Editing a minibinder against a cathepsin propeptide inhibitor domain

The surface that this binder covers is made of helices and a connecting loop, where aromatic and aliphatic side chains lie among lysines and small polar residues. It belongs to a cathepsin propeptide inhibitor domain-containing protein from Leptidea sinapis, and the sequence shown may be just one domain of that protein.

Target sequence: MATGRSLSEKPHYKLEDAPQLFEKFIKDYDRKYANDEDRKIHYDAFVRSLEKINKANASNTATFDINKFADYTPEESKHLFGLSKRT

The starting design is a helical minibinder of 93 residues: SSIREEMIELADMLAFHVIMGGPFSKKELEDILRNIKEMIEELEEEGEEEFEEFIRILREMREELEEVIEGKKPFDAERFLNKLDEFRQKAAQ

This is the structural model for those sequences.
Amino acid sequence: MATGRSLSEKPHYKLEDAPQLFEKFIKDYDRKYANDEDRKIHYDAFVRSLEKINKANASNTATFDINKFADYTPEESKHLFGLSKRT
Amino acid sequence: SSIREEMIELADMLAFHVIMGGPFSKKELEDILRNIKEMIEELEEEGEEEFEEFIRILREMREELEEVIEGKKPFDAERFLNKLDEFRQKAAQ
């Protein structure tokens, strides 16, 4: 995934690559899902994050990439902010 | 678990939330503001000169959010993200 990337080049993720990107993400961030349905919910969230990353990068502003929150569902994101702490 | 790791995690968390899109409710803006205030307090407790510029960036973001919450100006996602990017890059050095 780093192949062909330059210092000024922004990431762009083809959604057809999402399954392989998700497998790498799981390894990189040591994700463990309760069951297949939980995994699918988080995969869908991950795909949405890729779409948002692509959209944000198209604006010619700061660069965005996959980070540890890329599989967070909207409910998980709201819960994290409600606690006001990183964890 | 270092303070630098916490700074990077905050930046990543806030940037992620902002790029997922708005508009943000008053409660969501207050939650973002609370996270920023807590990081400012933590960095001030460290007392190291190396954190002074990070605290300045966070205070600018805090002040802008306070004005947004008070209804004095709209939330400027692009400016917020640019400040987060600067903060994160410096924290990772």
């Amino acid at each position: 995934m780093a192949t062909g990337r330059s210092l000024s080049e922004k990431p762009h993720y083809k959604l057809e690559d999402a399954p392989q990107l998700f497998e790498k993400f799981i390894k990189d961030y040591d994700r463990k899902y309760a069951n297949d349905e939980d995994r699918k919910i988080h995969y869908d969230a991950f795909v949405r994050s890729l779409e948002k990353i692509n959209k944000a990068n198209a604006s010619n502003t700061a660069t965005f990439d996959i980070n540890k929150f890329a599989d967070y569902t909207p409910e998980e994101s709201k819960h994290l902010f409600g606690l006001s702490k990183r964890t | 678990s270092s303070i630098r790791e916490e700074m990077i995690e905050l930046a990543d968390m806030l940037a992620f939330h902002v790029i997922m899109g708005g508009p943000f409710s008053k409660k969501e803006l207050e939650d973002i503001l609370r996270n920023i205030k807590e990081m400012i307090e933590e960095l001030e407790e460290e007392g190291e000169e190396e954190f002074e510029e990070f605290i300045r960036i966070l205070r600018e973001m805090r002040e802008e959010l306070e004005e947004v919450i008070e209804g004095k100006k709209p939330f400027d996602a692009e400016r917020f993200l640019n400040k987060l990017d600067e903060f994160r890059q410096k924290a990772a050095q």

The structures and binding effects described here are computed predictions, and none is an experimental measurement. Each variant is made from the best design so far, called the template, and is compared with it. Edits are always in the binder, which meets the target through helices 1, 2 and 4.

The first variant, I19L, alters a helix 1 isoleucine that rests against target A56 and F64. Predicted binding is weaker, and the template stays as it is. The leucine still reaches F64 but loses A56. Since the two side chains are equal in size and similarly hydrophobic, shape is the likely cause: isoleucine branches closer to the backbone and seems to fit this spot better.

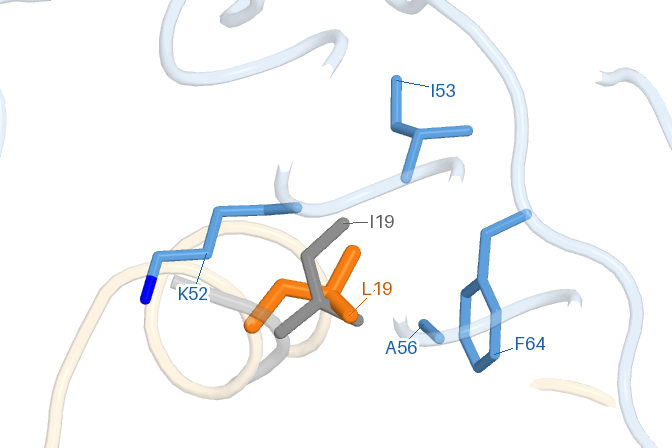
Binder edit I19L near target K52, I53, A56 and F64, with the old side chain in gray, the new one in orange and target residues in blue. In every panel, a dashed line is a polar contact in that particular model; the text counts only contacts that most of the models share.

M13V/L81V shortens two hydrophobic side chains. Binder M13, in helix 1, lies against target F69, L80 and F81, while binder L81, in helix 4, meets target F64. The pair is predicted to diminish binding greatly and is dropped. The binder can no longer be placed reliably on the target. Valine may be too short to reach these partners, and it is less suited to helices, but the loss cannot be assigned to either edit alone.

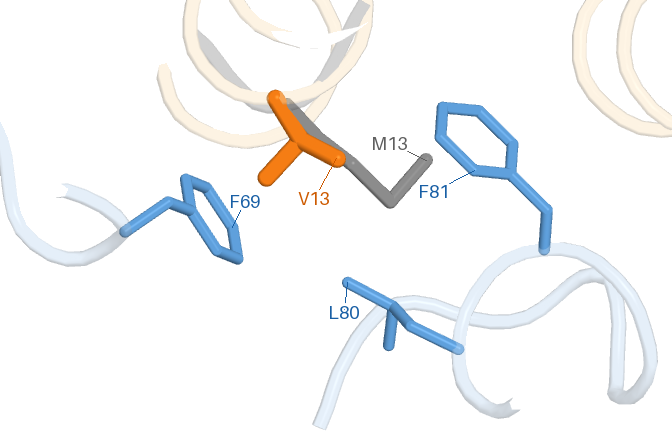
M13V, with the variant laid onto the earlier design's pose, beside target F69, L80 and F81.

N82Q lengthens a helix 4 amide that only grazes target T61 and A62. Predicted binding is essentially unchanged, so the edit is not adopted. The glutamine forms a hydrogen bond to T61. Such a bond may be worth little on balance, because both partners must give up bonds to water to make it.

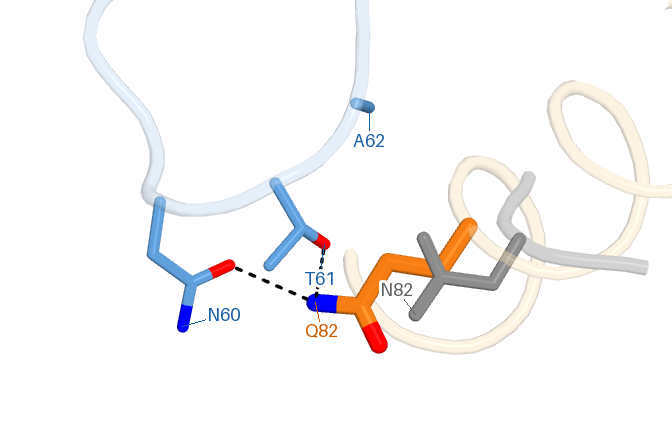
N82Q beside target N60, T61 and A62.

One turn along the same helix, D85N removes the charge from an aspartate that sits against target A62. The edit makes no appreciable difference to predicted binding, and the template keeps D85. The asparagine holds the A62 contact and adds a hydrogen bond to the backbone of target T63. Apparently the negative charge is not essential here.

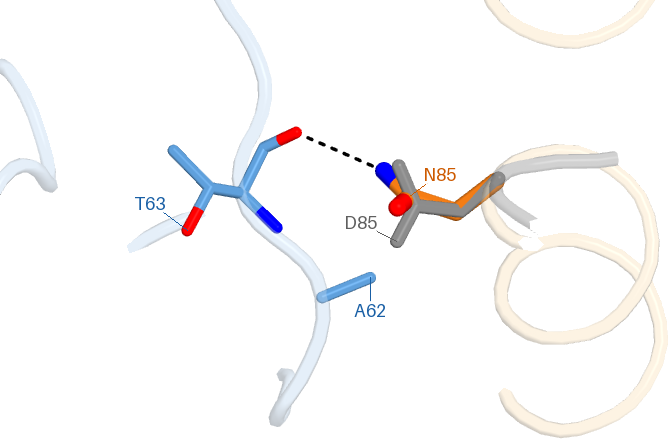
D85N beside target A62 and T63.

A15I enlarges a helix 1 alanine that scarcely reaches target F64. It is predicted to boost binding, and this variant becomes the template. The isoleucine packs against the F64 ring, and elsewhere binder E38 comes into contact with target S84. The larger side chain probably fills space that alanine leaves open, burying more of the aromatic surface.

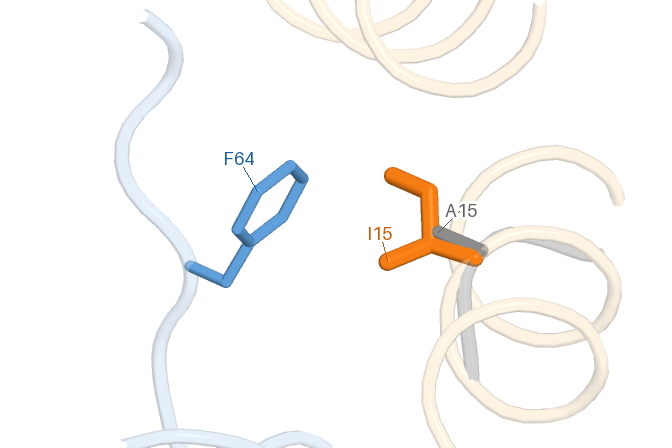
A15I beside target F64.

L43A trims a helix 2 leucine that has no lasting contact with the target. Predicted binding is weaker, and the leucine stays. The alanine makes no lasting contact either, although binder N82 gains a hydrogen bond to target T61. The contacts do not explain the loss; the leucine may help support the binder's own fold.

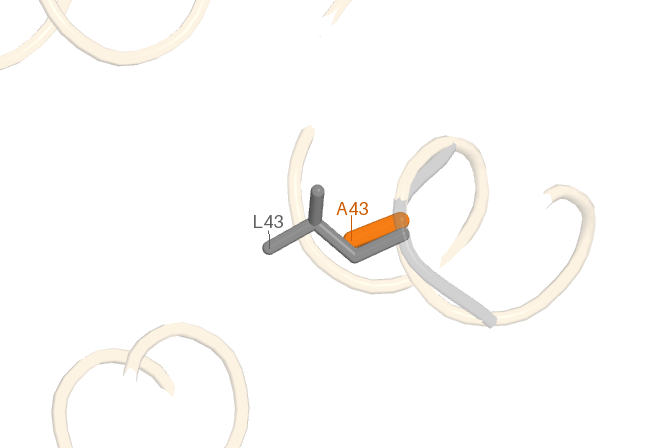
L43A, with no target residue close enough to be drawn.

M20E puts a negative charge in helix 1, where the methionine of the current template lies along target R48, S49 and K52. The change is predicted to diminish binding and is discarded. Despite the positive charges nearby, the glutamate only brushes K52. Binder F16 also changes partners, leaving target Y72 for S49, I53 and N67. A plausible reading is that the carboxylate favors water, so packing is lost with no salt bridge to repay it.

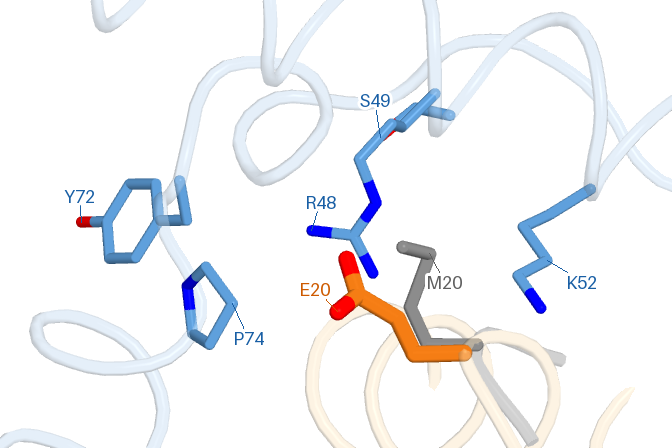
M20E among target R48, S49, K52, Y72 and P74.

I19K places a positive charge where the isoleucine now touches target I53 and A56. Predicted binding is far weaker, and the template is retained. No dependable bound arrangement emerges, so the lysine's contacts cannot be described. The likely difficulty is the cost of taking a charged group out of water and setting it against nonpolar side chains.

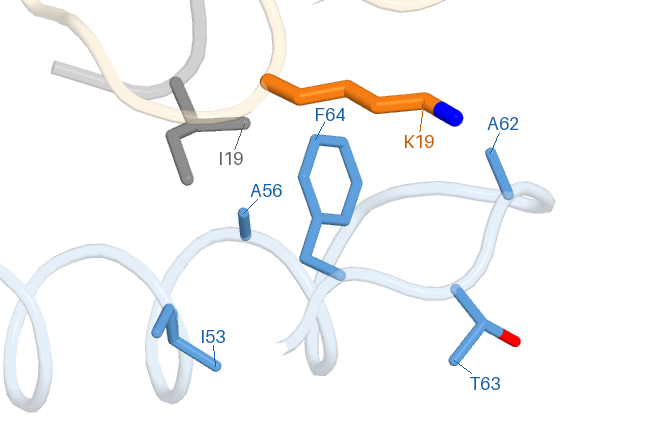
I19K with target I53, A56, A62, T63 and F64.

F16Y adds a hydroxyl to a helix 1 ring that packs against target F69 and Y72. The result is weaker predicted binding, so phenylalanine remains. The tyrosine keeps both aromatic partners and forms a hydrogen bond to the backbone of Y72, while binder E38 loses its contact with target S84. The new bond may not make up for stripping water from the hydroxyl and finding room for it.

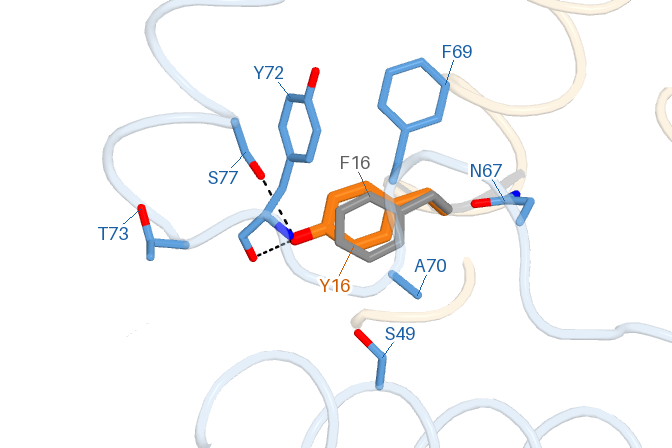
F16Y among target residues including F69, A70, Y72 and S77.

H17F/N82Q combines edits in helices 1 and 4. The histidine rests on target F81, and the asparagine lightly touches target N60, T61 and A62. Predicted binding is stronger, and both edits enter the template alongside A15I. The phenylalanine keeps the F81 contact, the glutamine forms a hydrogen bond to N60, and binder E38 parts from target S84. A less polar ring may suit F81 better, and N82Q alone had little effect on the starting design. However, H17F is not tested alone, so the gain belongs to the pair.

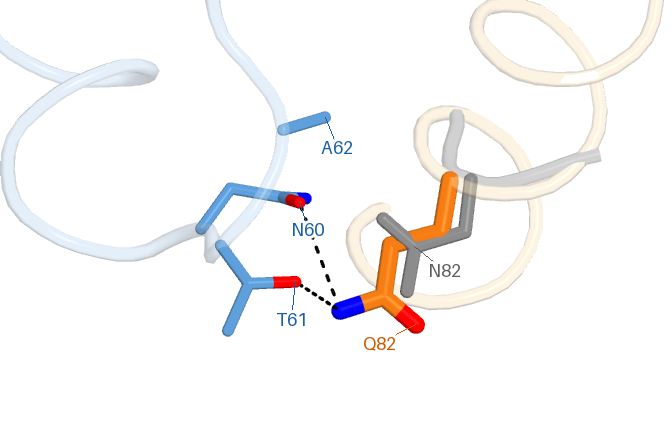
The N82Q edit of H17F/N82Q beside target N60, T61 and A62.

F17W enlarges the newly installed ring that lies against target F81. This is predicted to diminish binding, and F17 is kept. The tryptophan still packs against F81, and binder N35 gains a hydrogen bond to that residue's backbone. These contacts do not account for the decline, though the bulkier ring may fit less comfortably.

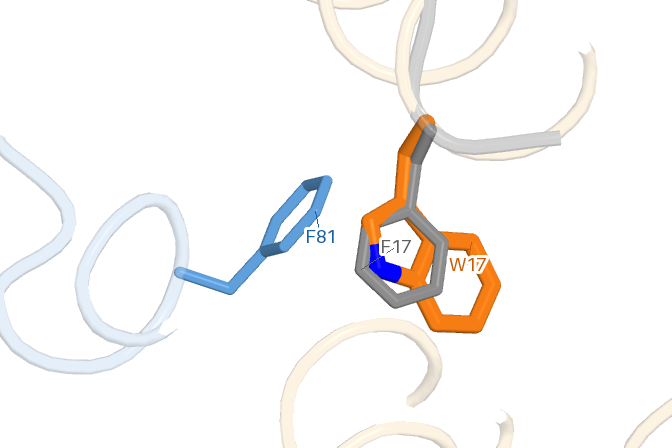
F17W beside target F81.

L81D exchanges the helix 4 leucine that meets target F64 for a short acidic residue. Predicted binding falls steeply, and the edit is rejected. The aspartate remains against F64, but binder L14 loses target F81 and binder I19 loses target A56. New hydrogen bonds link the backbone of binder M20 to target K52, and binder R34 to the backbone of target G82. A charge beside the ring is probably costly, and the disturbance appears to spread to helix 1.

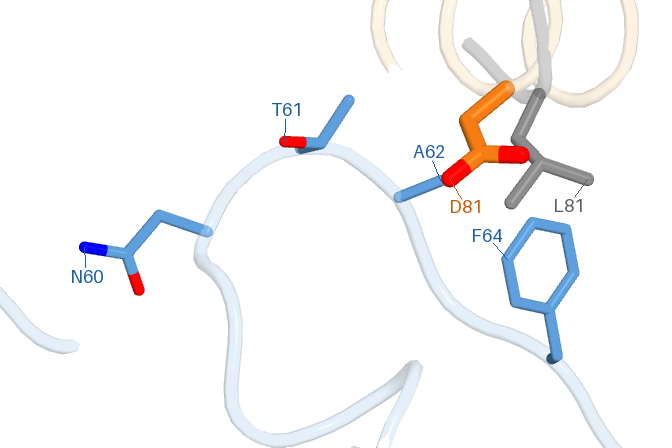
L81D beside target N60, T61, A62 and F64.

I19A/E42K shortens the isoleucine that contacts target I53 and A56, and reverses the charge of a helix 2 glutamate that just reaches target K85. Together the edits are predicted to diminish binding severely, and neither is kept. The binder's placement becomes uncertain. Lost packing at binder position 19 would agree with the earlier edits there, but repulsion between the new lysine and K85 could also contribute.

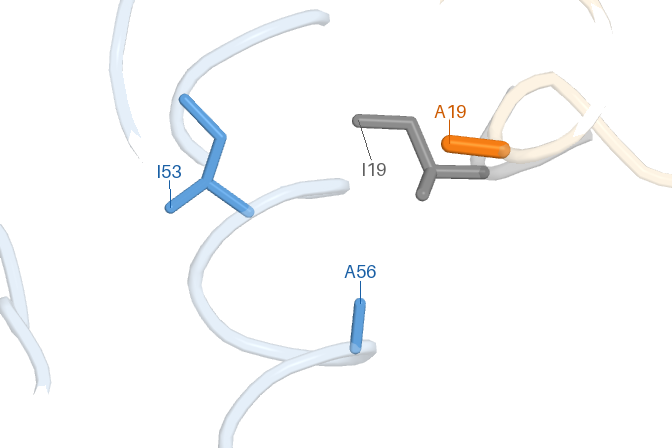
The I19A edit of I19A/E42K beside target I53 and A56.

F16Y comes up again, now on the template carrying H17F/N82Q, where binder F16 still lies against target F69 and Y72. Predicted binding is much weaker, and the template is unchanged. The tyrosine preserves that packing and makes hydrogen bonds to target S77 and the backbone of Y72. As before, the site seems to disfavor a hydroxyl even when it finds partners. The contacts leave open why the penalty is larger this time.

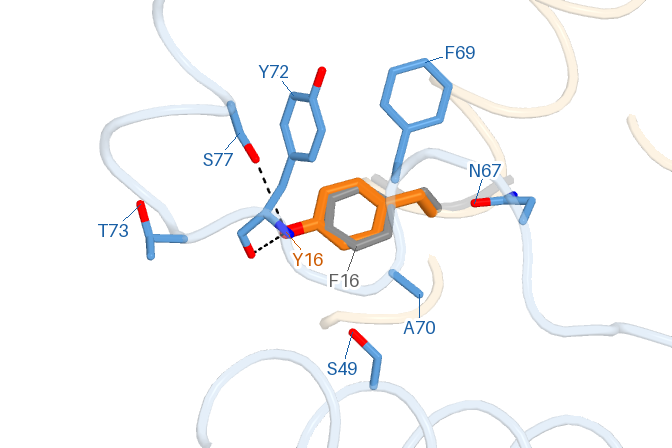
F16Y on the template carrying H17F/N82Q, among target residues including F69, Y72, T73 and S77.

E78L replaces a helix 4 glutamate whose backbone forms a hydrogen bond to target N60. With leucine, predicted binding is weaker, so the glutamate stays. The new side chain packs against N60, and the hydrogen bond disappears. Nonpolar contact with an amide is probably a poor substitute in this polar stretch of the target.

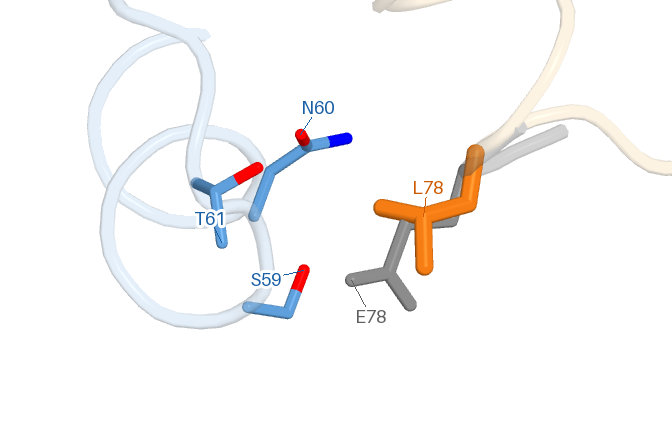
E78L beside target S59, N60 and T61.

D31A/E78D trims a helix 2 aspartate that touches target F81 and shortens the glutamate whose backbone bonds to target N60. Predicted binding stays about level, and the pair is not carried forward. The alanine still touches F81, and the new aspartate keeps the bond to N60. Neither contact seems to need the original side chain, although opposing effects could be cancelling.

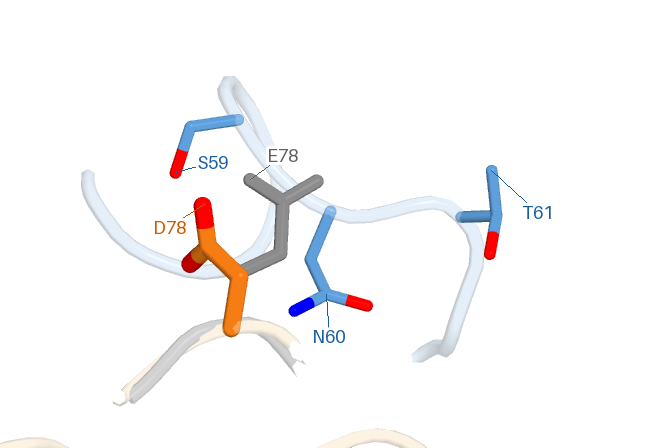
The E78D edit of D31A/E78D beside target S59, N60 and T61.

R34M removes the charge of a helix 2 arginine that, in this template, only skims target F81. There is no clear change in predicted binding, and the arginine is left in place. The methionine finds no persistent partner on the target, which suggests that this side chain contributes little to the interface.

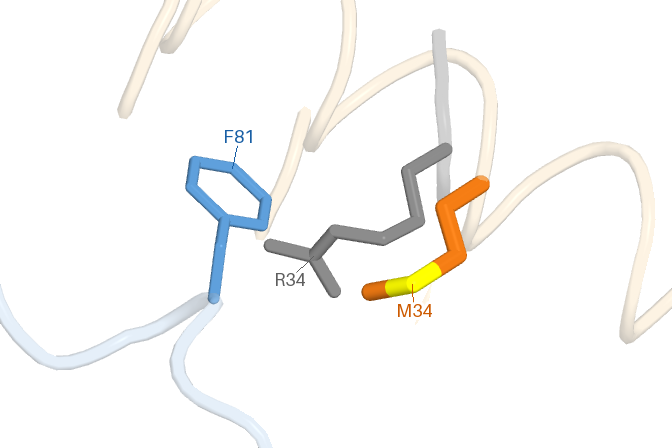
R34M beside target F81.

L81R substitutes a long, positively charged side chain for the leucine against target F64. It is predicted to diminish binding sharply and is set aside. The arginine still contacts F64, while the backbone of binder M20 bonds to target K52 and binder E78 meets target T61. Since charges of both signs fare badly here, the likely requirement is a nonpolar neighbor for the ring.

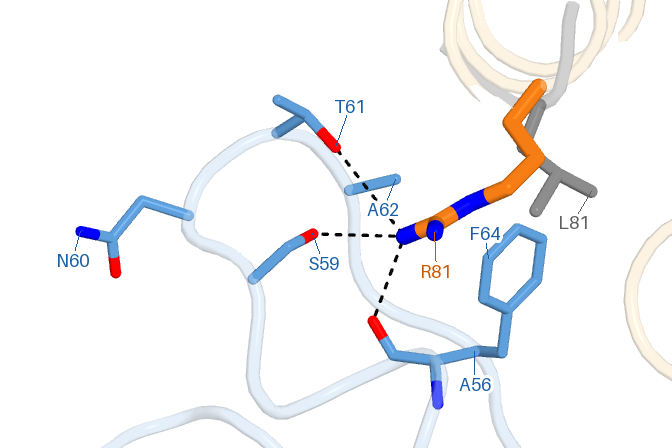
L81R among target A56, S59, N60, T61, A62 and F64.

M20Q introduces a neutral amide in place of the methionine, which in this template leans on target K52. The edit is predicted to boost binding and joins the template. The glutamine's backbone forms a hydrogen bond to K52, and binder F16 gains contact with target L80. That bond also appears with L81D and L81R, so it is no guarantee of improvement. The contrast with M20E, made on an earlier template, suggests that this site welcomes polarity but not a negative charge.

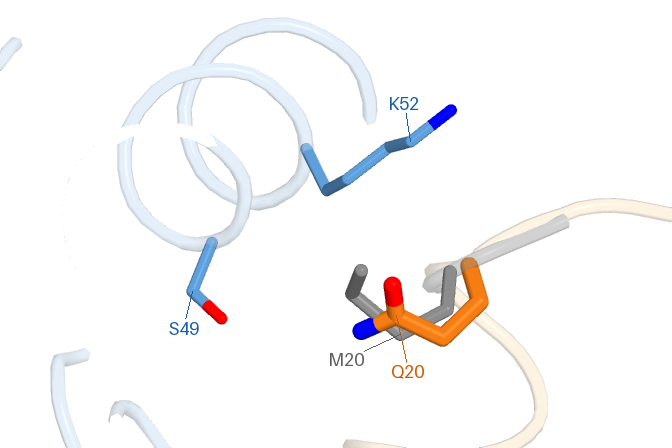
M20Q beside target S49 and K52.

The best design overall is therefore A15I/H17F/M20Q/N82Q. Its predicted binding is far stronger than that of the starting design, and its interface is modelled with confidence.

Final sequence: SSIREEMIELADMLIFFVIQGGPFSKKELEDILRNIKEMIEELEEEGEEEFEEFIRILREMREELEEVIEGKKPFDAERFLQKLDEFRQKAAQ

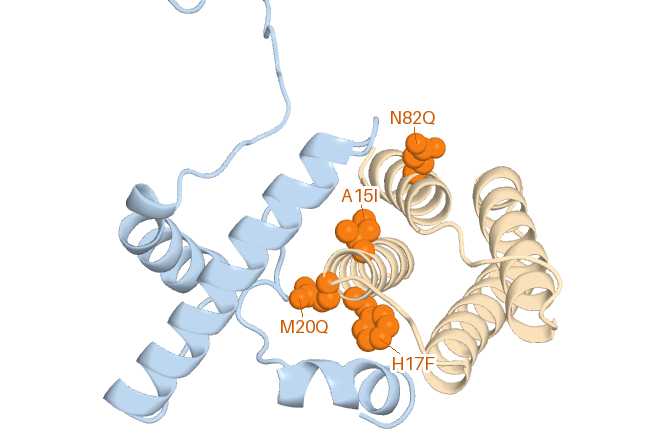
The whole final complex, with the target in pale blue, the binder in pale orange and the side chains that differ from the start as orange spheres.

Against this target, the predictions favor a closely fitted hydrophobic face on helix 1, supported by helices 2 and 4. Binder I15 and L81 cover target F64, and binder I19 fits against target K52, I53 and A56. Binder M13 and F16 share target F69 and L80, with F16 also reaching Y72, while binder M13, L14, F17 and I32 gather around target F81. Among the side chains tried, the preferred ones are isoleucine at binder positions 15 and 19, phenylalanine at 16 and 17, and leucine at 81.

Around this face, the predictions favor polar residues: a neutral glutamine at binder position 20, and an acidic residue rather than leucine at 78. Binder Q82 bonds to target N60 and T61, and binder E9 forms a salt bridge with target K68, although no variant tests that bridge. The changes to avoid are charges at binder positions 19 and 81, glutamate at 20, a hydroxyl at 16, a larger ring at 17 and, probably, shortened hydrophobic side chains, even at L43, which has no lasting contact with the target. An extra hydrogen bond is not enough on its own to strengthen predicted binding, which appears to depend more on well-shaped nonpolar cover for the target's aromatic rings.